# An antibody Fv against the helix and strand surface of UPF0102 protein CW354_07245

The surface this antibody covers on UPF0102 protein CW354_07245, from Parvularculaceae, has two parts. A helix presents several arginines followed by a hydrophobic stretch, and beside it a short turn carrying a leucine leads into a basic strand. The heavy chain (HC) lies over the helix and runs its CDR-H3 along the strand, while the light chain (LC) meets the turn and the strand's arginines.

Target: MTPGAETDRRRRAERGGRRAEFLASLTLMLKGFAILERRFKTPAGEIDLIAKRGPLLVFAKVKARGTADQAVEAVTASARRRIERAAGLFLARRAHLAECVMRYDILAVSGLRVRHKPDAWREGE

Starting Fv: VH: EVKLVESGGGLVQPGGSLKLSCATSGFTFSNALFYWVRQNSEKRLEWVAFINPDGKPTFYADIVKGRFTISRDNAKNTLYLQMSRLKSEDTAMYYCTRLEAIMVTPNEVQLISSDWGQGTLVTVSA VL: DIQMTQTTSSLSASLGDRVTISCRASQDIDGYLNWYQQKPDGTVKLLIFYASRLYSGVPSRFSGSGSGTDYSLTISNLEQEDIATYFCQQTDEFPPTFGGGTKLEIL

Backbone model:
């Protein structure tokens, strides 16, 4: 594998991820969510989008995949655990959100369209 | 009434630069998405560039990447396309379009080009 | 990139006719297909989105159908104002590509 080919592949993935994140955030806003954070980074992991609608707090993983099923299959158990740990760190400094109902969602993005899988997994699954 | 009005087109030599403007009214500009589409002399429509409400991220068609820059001024309700190192193949009518997000099923959203400007002609000729 | 093909580049019909304009995608686009009308003066308007949904303000004589790779726009009871070029566009994958257009003329 040549260095140039690996760098090009990484750049394409980053462009896809940024495009996907943007369209995913639009989808959540259309459903009445306020976006609280984008690319929330912690030592334990990263969350693509954090959004809130009333008492519902959503931690979303965004995948540049054609179907919701493909996107769900692409989020590994280890990725889910990292997102869950990052969610804990997010909440640790935001006591006013402590009574929110937490939900983990996946958004599959392709082209100019988004498919939303609400409640894609539960903590520990 | 939604209005989009392009300007800044004209005749330019290869290697030259132009800046297109798209003045808008009739909707909340700061929340809107836009892209530029161009139509060549053979009437082929081609997506050029895309911008979100906060000005990032921006995306470009491969054939214009590195040469064109899409931007917006939310205070002036105006979208821009800065074109540099122009080539004869960039000769086209340039349209700005407003994208509208539509929920097509309970869990699926599509962006549509709901409103188009009248276009501004760019001619790149020696 | 997904190629969008409109094999008929030009079509002639009479007032009152029903015409069908075809569009084919190089791969399954799962109904993410739009239709646009471009008048002779260059004005472009959205007609149909999501293969069959009529955009607000568009006359009901316009309709869209299809799935997978094959889609069509039908215009019933043609009127003089329907003189235009019609373009399909897929939005399933970037870049959002357009068909080559079908020019409709009324005899």
């Amino acid at each position: 594998m040549t260095p140039g080919a690996e760098t090009d592949r990484r750049r394409r993935a980053e462009r896809g991820g940024r495009r996907a994140e943007f369209l995913a955030s639009l989808t959540l806003m259309l459903k009445g969510f306020a976006i609280l954070e984008r690319r929330f980074k912690t030592p334990a992991g990263e969350i693509d989008l954090i959004a809130k609608r009333g008492p519902l707090l959503v931690f979303a993983k965004v995948k540049a995949r054609g179907t919701a099923d493909q996107a769900v299959e692409a989020v590994t158990a280890s990725a889910r655990r990292r997102i869950e740990r990052a969610a804990g760190l997010f909440l640790a400094r935001r006591a006013h959100l402590a009574e929110c109902v937490m939900r983990y969602d996946i958004l599959a993005v392709s082209g100019l369209r988004v498919r939303h899988k609400p409640d894609a997994w539960r903590e520990g699954e | 009434e939604v209005k989009l009005v392009e300007s800044g087109g004209g005749l330019v030599q290869p290697g030259g630069s132009l800046k297109l403007s798209c003045a808008t009214s009739g909707f909340t500009f700061s929340n809107a998405l836009f892209y530029w589409v161009r139509q060549n002399s053979e009437k082929r429509l081609e997506w050029v560039a895309f911008i979100n409400p906060d000005g990032k991220p921006t995306f470009y068609a491969d054939i214009v990447k590195g040469r064109f820059t899409i931007s917006r001024d939310n205070a002036k309700n105006t979208l821009y396309l800065q074109m540099s190192r122009l080539k004869s193949e960039d000769t086209a009518m340039y349209y700005c379009t407003r994208l509208e997000a539509i929920m097509v099923t309970p869990n699926e959203v599509q962006l549509i080009s709901s409103d188009w400007g009248q276009g501004t002609l760019v001619t790149v000729s020696a | 990139d997904i190629q969008m093909t409109q094999t008929t580049s030009s079509l002639s019909a009479s007032l009152g006719d029903r015409v069908t304009i075809s569009c084919r995608a190089s791969q399954d686009i799962d109904g993410y297909l739009n239709w646009y009308q471009q008048k002779p003066d260059g004005t472009v308007k959205l007609l149909i989105f999501y293969a069959s949904r009529l955009y607000s303000g568009v006359p009901s004589r316009f309709s869209g159908s299809g799935s997978g790779t094959d889609y069509s726009l039908t215009i019933s009871n043609l009127e003089q104002e329907d003189i235009a070029t019609y373009f399909c566009q897929q939005t399933d994958e970037f870049p959002p590509t357009f068909g080559g257009g079908t020019k409709l003329e009324i005899l």

Numbering is sequential along each chain and follows no antibody scheme. All structures and binding effects here are computed, not measured.

## Threonine in place of LC Asp92

LC Asp92, in CDR-L3, makes backbone hydrogen bonds with target Ser110 and Gly111 and a salt bridge with Arg113. Against the current lead, here the starting design, the threonine mutant is predicted to be far weaker. Thr92 bonds to the backbone of target Leu112 and rests against Arg113, which now pairs with LC Asp30. Apparently this rearrangement cannot replace the original network.

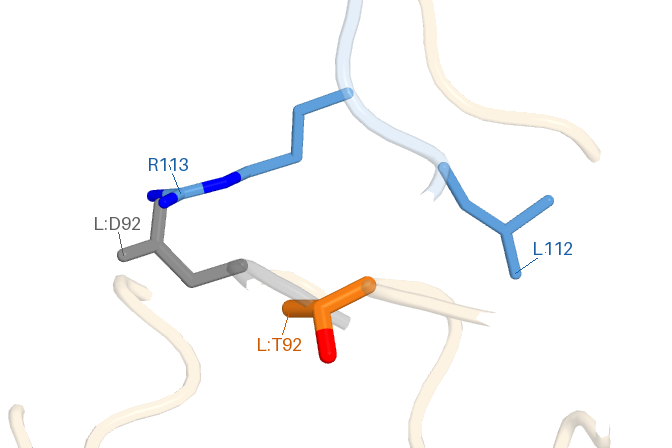
Threonine (orange) in place of LC Asp92 (gray), with target Leu112 and Arg113 (blue). Dashes in these pictures mark polar contacts in a single prediction; some don't hold up in repeat predictions, and the text doesn't count them.

## Glutamate in place of LC Asp92

This mutation lengthens the acid facing target Arg113 by one methylene. The mutant is expected to bind far less avidly than the current lead. Its pose is uncertain, but taken with threonine, it suggests that the position needs aspartate's short reach as well as its charge.

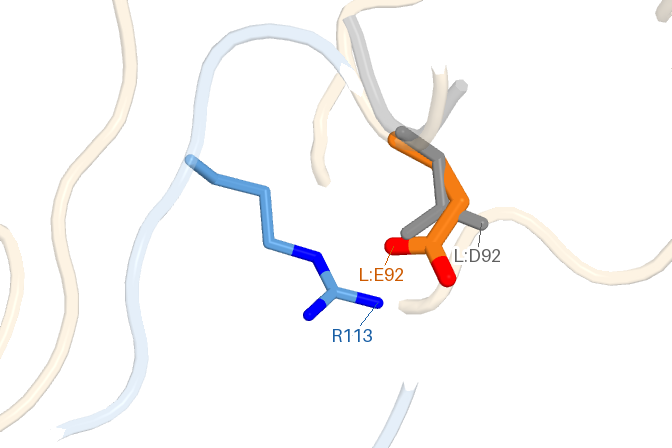
Glutamate in place of LC Asp92, laid onto the earlier pose, with target Arg113.

## Glutamate in place of HC Pro57

HC Pro57, in CDR-H2, lies against Arg18 of the target helix. Carrying glutamate, the antibody is predicted to bind much worse than the current lead. No reliable structure emerges. An acid near arginine seems attractive, but proline's hold on the loop's shape may matter more.

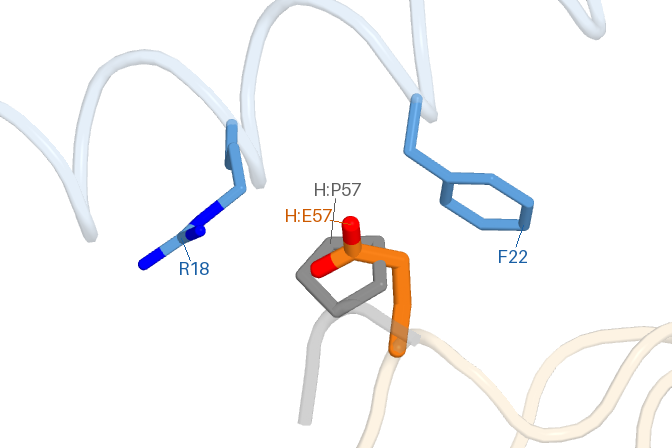
Glutamate in place of HC Pro57, with target Arg18 and Phe22.

## Proline in place of HC Leu111

HC Leu111, in CDR-H3, touches target Leu23 and Leu112 and shares a backbone hydrogen bond with the latter. Relative to the current lead, proline is computed to be highly detrimental to binding. The new contacts are unclear, though proline lacks an amide hydrogen and restricts the backbone, so it could spoil both pairing and packing.

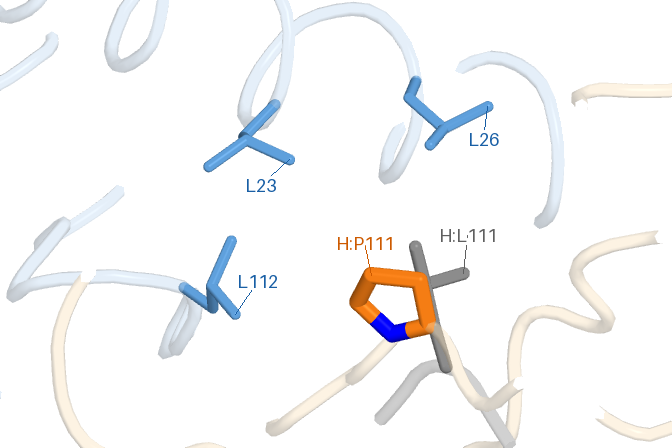
Proline in place of HC Leu111, with target Leu23, Leu26 and Leu112.

## Glycine in place of HC Asn107

HC Asn107, in CDR-H3, hydrogen-bonds to target Lys31 and lies against His116, pairing with its backbone. With glycine here, the modelled interaction is strongly disfavoured relative to the current lead. The mutant cannot be placed with confidence. Losing the side chain probably removes a link to the helix and loosens the loop.

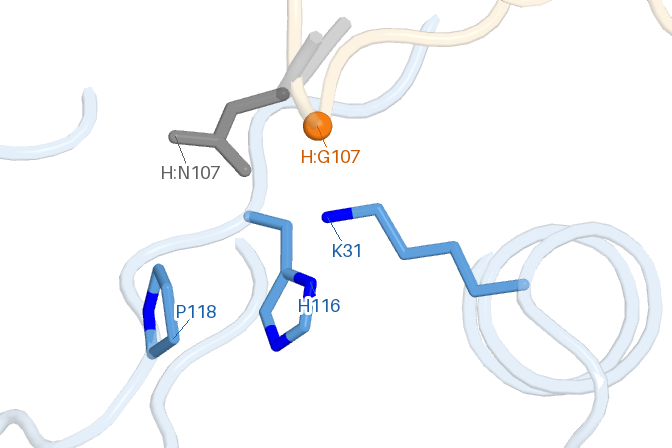
Glycine in place of HC Asn107, laid onto the earlier pose, with target Lys31, His116 and Pro118.

## Valine in place of LC Thr91

LC Thr91, in CDR-L3, meets target Leu112 through packing and a backbone hydrogen bond. Once valine is in place, the antibody is predicted to bind more tightly than the current lead, and the mutation is carried forward. A methyl might suit the neighbouring leucine better than a hydroxyl, but the contacts are unchanged and do not explain the gain.

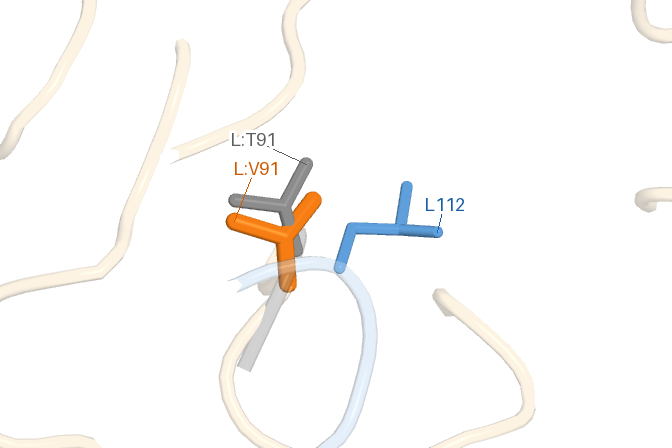
Valine in place of LC Thr91, with target Leu112.

## Phenylalanine in place of HC Leu33

HC Leu33, in CDR-H1, sits against target Phe22. Compared with the current lead, predicted binding with phenylalanine is far weaker. The ring keeps target Phe22 and reaches Leu26, but HC Pro57 loses contact with target Arg18. The extra bulk may shift the neighbouring loop away from the helix.

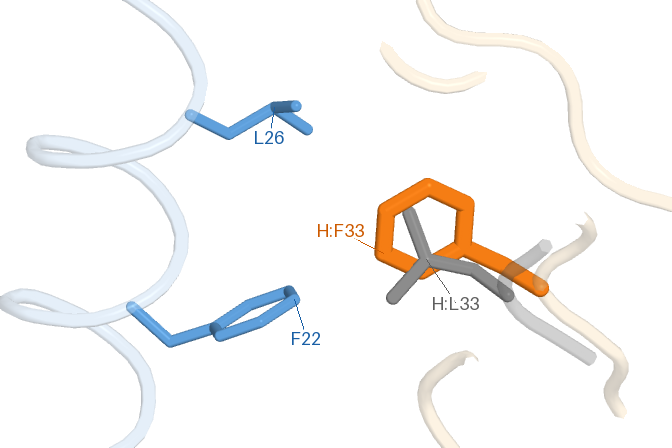
Phenylalanine in place of HC Leu33, with target Phe22 and Leu26.

## Tyrosine in place of HC Val109

HC Val109, in CDR-H3, pairs with the backbone of target Val114 while its side chain touches Thr27 and Leu30 on the helix. The tyrosine mutant is expected to bind much less avidly than the current lead. There is no trustworthy pose to inspect, but a rigid ring may not fit between helix and strand.

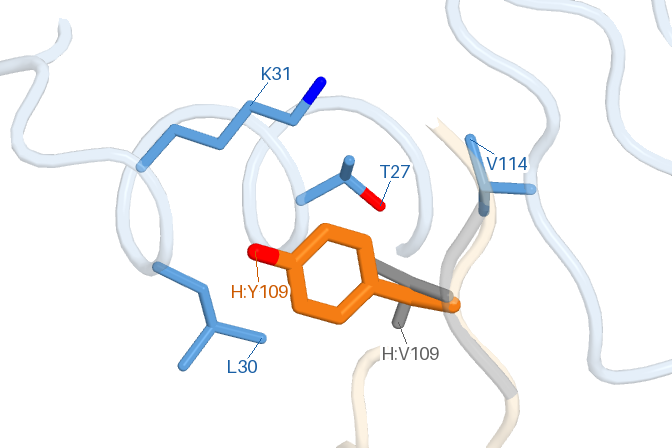
Tyrosine in place of HC Val109, with target Thr27, Leu30, Lys31 and Val114.

## Phenylalanine in place of LC Asp30

LC Asp30, in CDR-L1, forms a salt bridge with target Arg115. Carrying phenylalanine, the antibody is predicted to bind far worse than the current lead. Its placement is unresolved, and the likely cost is the loss of a negative charge beside a basic strand.

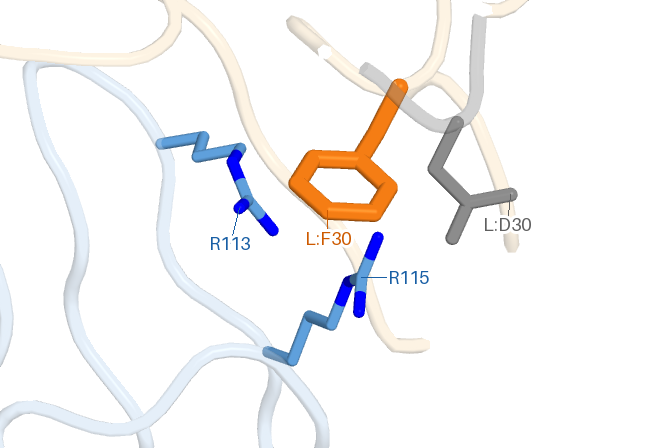
Phenylalanine in place of LC Asp30, with target Arg113 and Arg115.

## Tryptophan in place of HC Phe50

HC Phe50, in CDR-H2, makes no consistent contact with the target. Relative to the current lead, tryptophan is computed to benefit binding, and it is kept alongside LC Val91. The indole reaches target Arg19 and Leu112, plausibly filling a space between helix and turn that the smaller ring leaves open.

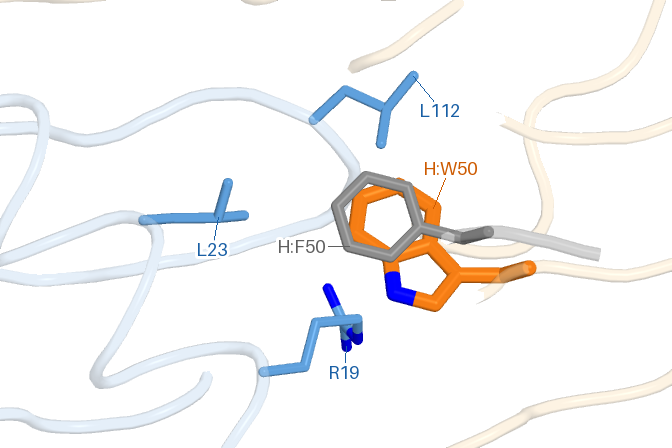
Tryptophan in place of HC Phe50, with target Arg19, Leu23 and Leu112.

## Tyrosine in place of HC Phe59

In the current lead, HC Phe59 of CDR-H2 lies against target Arg15 and Arg19. With tyrosine, the modelled interaction is essentially unaffected, so phenylalanine stays. Tyr59 retains only the Arg19 contact, suggesting that either ring serves and the hydroxyl adds little.

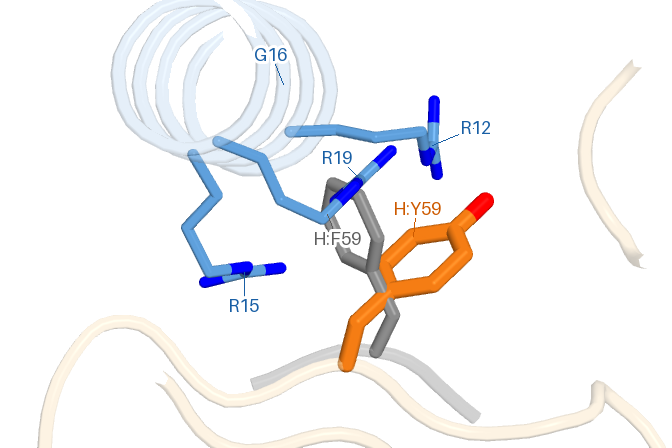
Tyrosine in place of HC Phe59, with target Arg12, Arg15, Gly16 and Arg19.

## Methionine in place of HC Val109

HC Val109 still touches target Thr27 and Leu30 and pairs with Val114. Once methionine is in place, the antibody is expected to bind more tightly, and this mutant becomes the current lead. Met109 keeps the backbone bond and the contact with target Thr27, trading Leu30 for Leu23 and Val114, while HC Met103 also reaches Thr27. A flexible, unbranched side chain can probably follow a groove that tyrosine cannot enter.

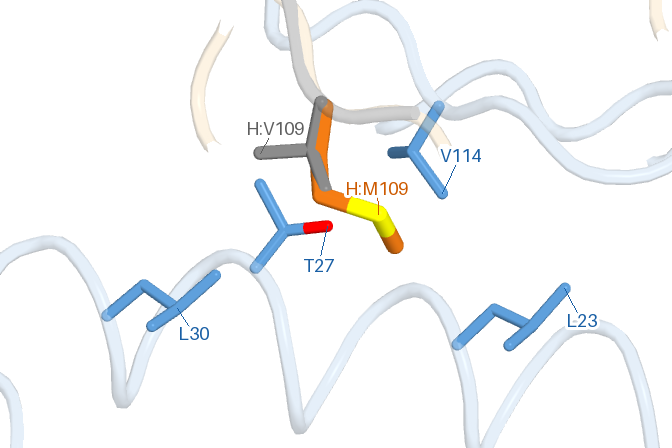
Methionine in place of HC Val109, with target Leu23, Thr27, Leu30 and Val114.

## Threonine in place of LC Val91

This mutation restores the original residue where LC Val91 touches target Leu112 and bonds to its backbone. Against the current lead, predicted binding is about equivalent, and valine stays. Threonine makes the same contacts, although HC Gln110 leaves target Arg113. Valine's earlier advantage may therefore depend on the surrounding sequence.

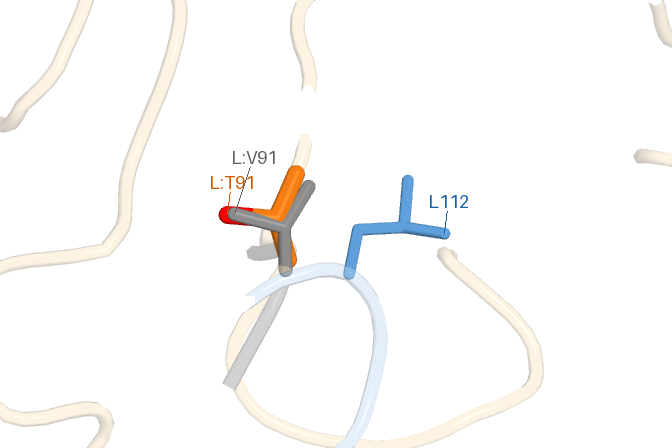
Threonine in place of LC Val91, with target Leu112.

## Threonine in place of LC Tyr32

LC Tyr32, in CDR-L1, rests on target Arg113 and hydrogen-bonds to Arg115. The threonine mutant is expected to bind about as well as the current lead, which is retained. Thr32 keeps only the Arg113 contact. That arginine loses HC Gln110 but gains salt bridges with HC Glu108 and LC Asp30, which may offset the losses.

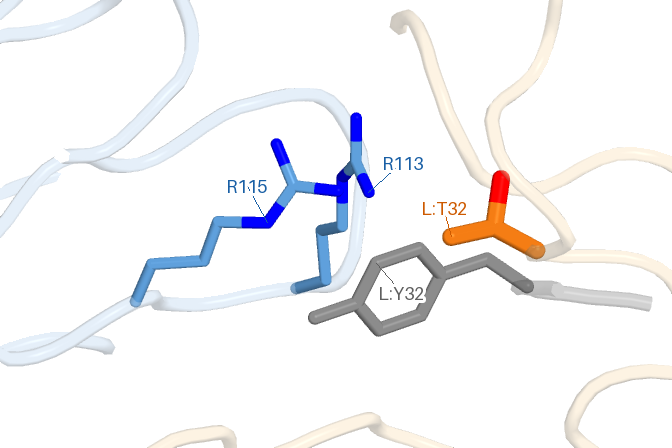
Threonine in place of LC Tyr32, with target Arg113 and Arg115.

## Asparagine in place of HC Leu111

Here a polar residue of similar size replaces the leucine that touches target Leu23 and Leu112. Carrying asparagine, the antibody is predicted to bind far worse than the current lead. Asn111 keeps the backbone pairing and adds a hydrogen bond to the backbone of target Leu112, but the packing on both leucines disappears, as does the bond from LC Tyr32 to target Arg115. Together with proline, this argues that hydrophobic packing is needed here.

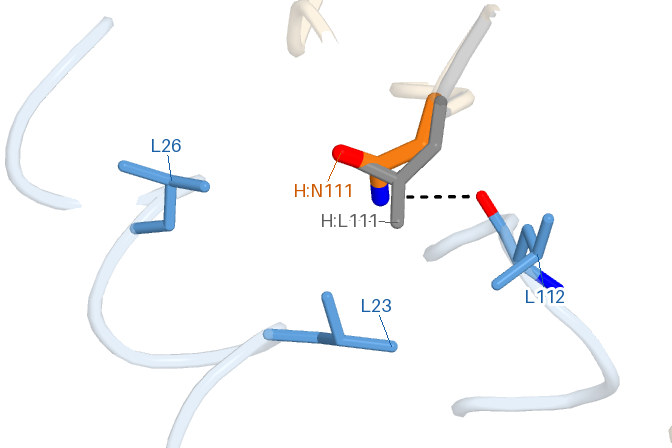
Asparagine in place of HC Leu111, with target Leu23, Leu26 and Leu112.

## The final design: LC Val91, HC Trp50 and HC Met109

The best design has valine in place of LC Thr91, tryptophan in place of HC Phe50 and methionine in place of HC Val109. It is predicted to bind far better than the starting Fv, with a confidently modelled interface.

Final Fv: VH: EVKLVESGGGLVQPGGSLKLSCATSGFTFSNALFYWVRQNSEKRLEWVAWINPDGKPTFYADIVKGRFTISRDNAKNTLYLQMSRLKSEDTAMYYCTRLEAIMVTPNEMQLISSDWGQGTLVTVSA VL: DIQMTQTTSSLSASLGDRVTISCRASQDIDGYLNWYQQKPDGTVKLLIFYASRLYSGVPSRFSGSGSGTDYSLTISNLEQEDIATYFCQQVDEFPPTFGGGTKLEIL

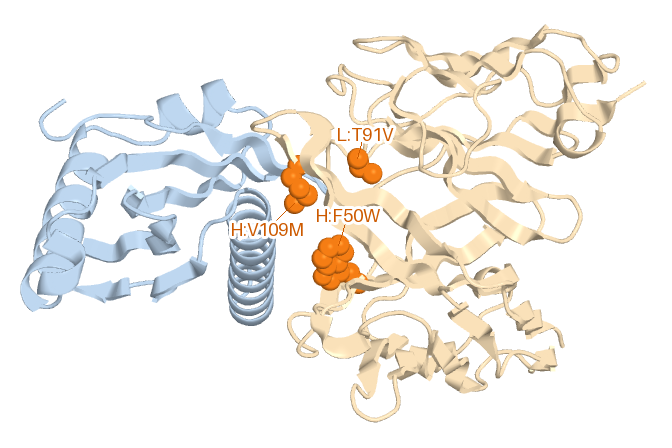
The final complex, with the target pale blue, the antibody pale orange and the mutated side chains as orange spheres.

## What this target wants from a binder

The predictions favour a CDR-H3 that pairs its backbone with the target's turn and strand through HC positions 107, 109 and 111. Their preferred side chains are a hydrogen-bonding asparagine, a flexible methionine and a hydrophobic leucine, respectively. They also favour a large aromatic at HC 50, reaching target Arg19 and Leu112, and aspartates at LC 30 and 92, facing target Arg115 and Arg113. There is some latitude at HC 59, LC 32 and, in the final background, LC 91.

The predictions argue against aromatic bulk at HC 33 or 109, proline or a polar amide at HC 111, glycine at HC 107, and glutamate in place of HC Pro57. They also disfavour removing either LC aspartate, and at LC 92 even lengthening it.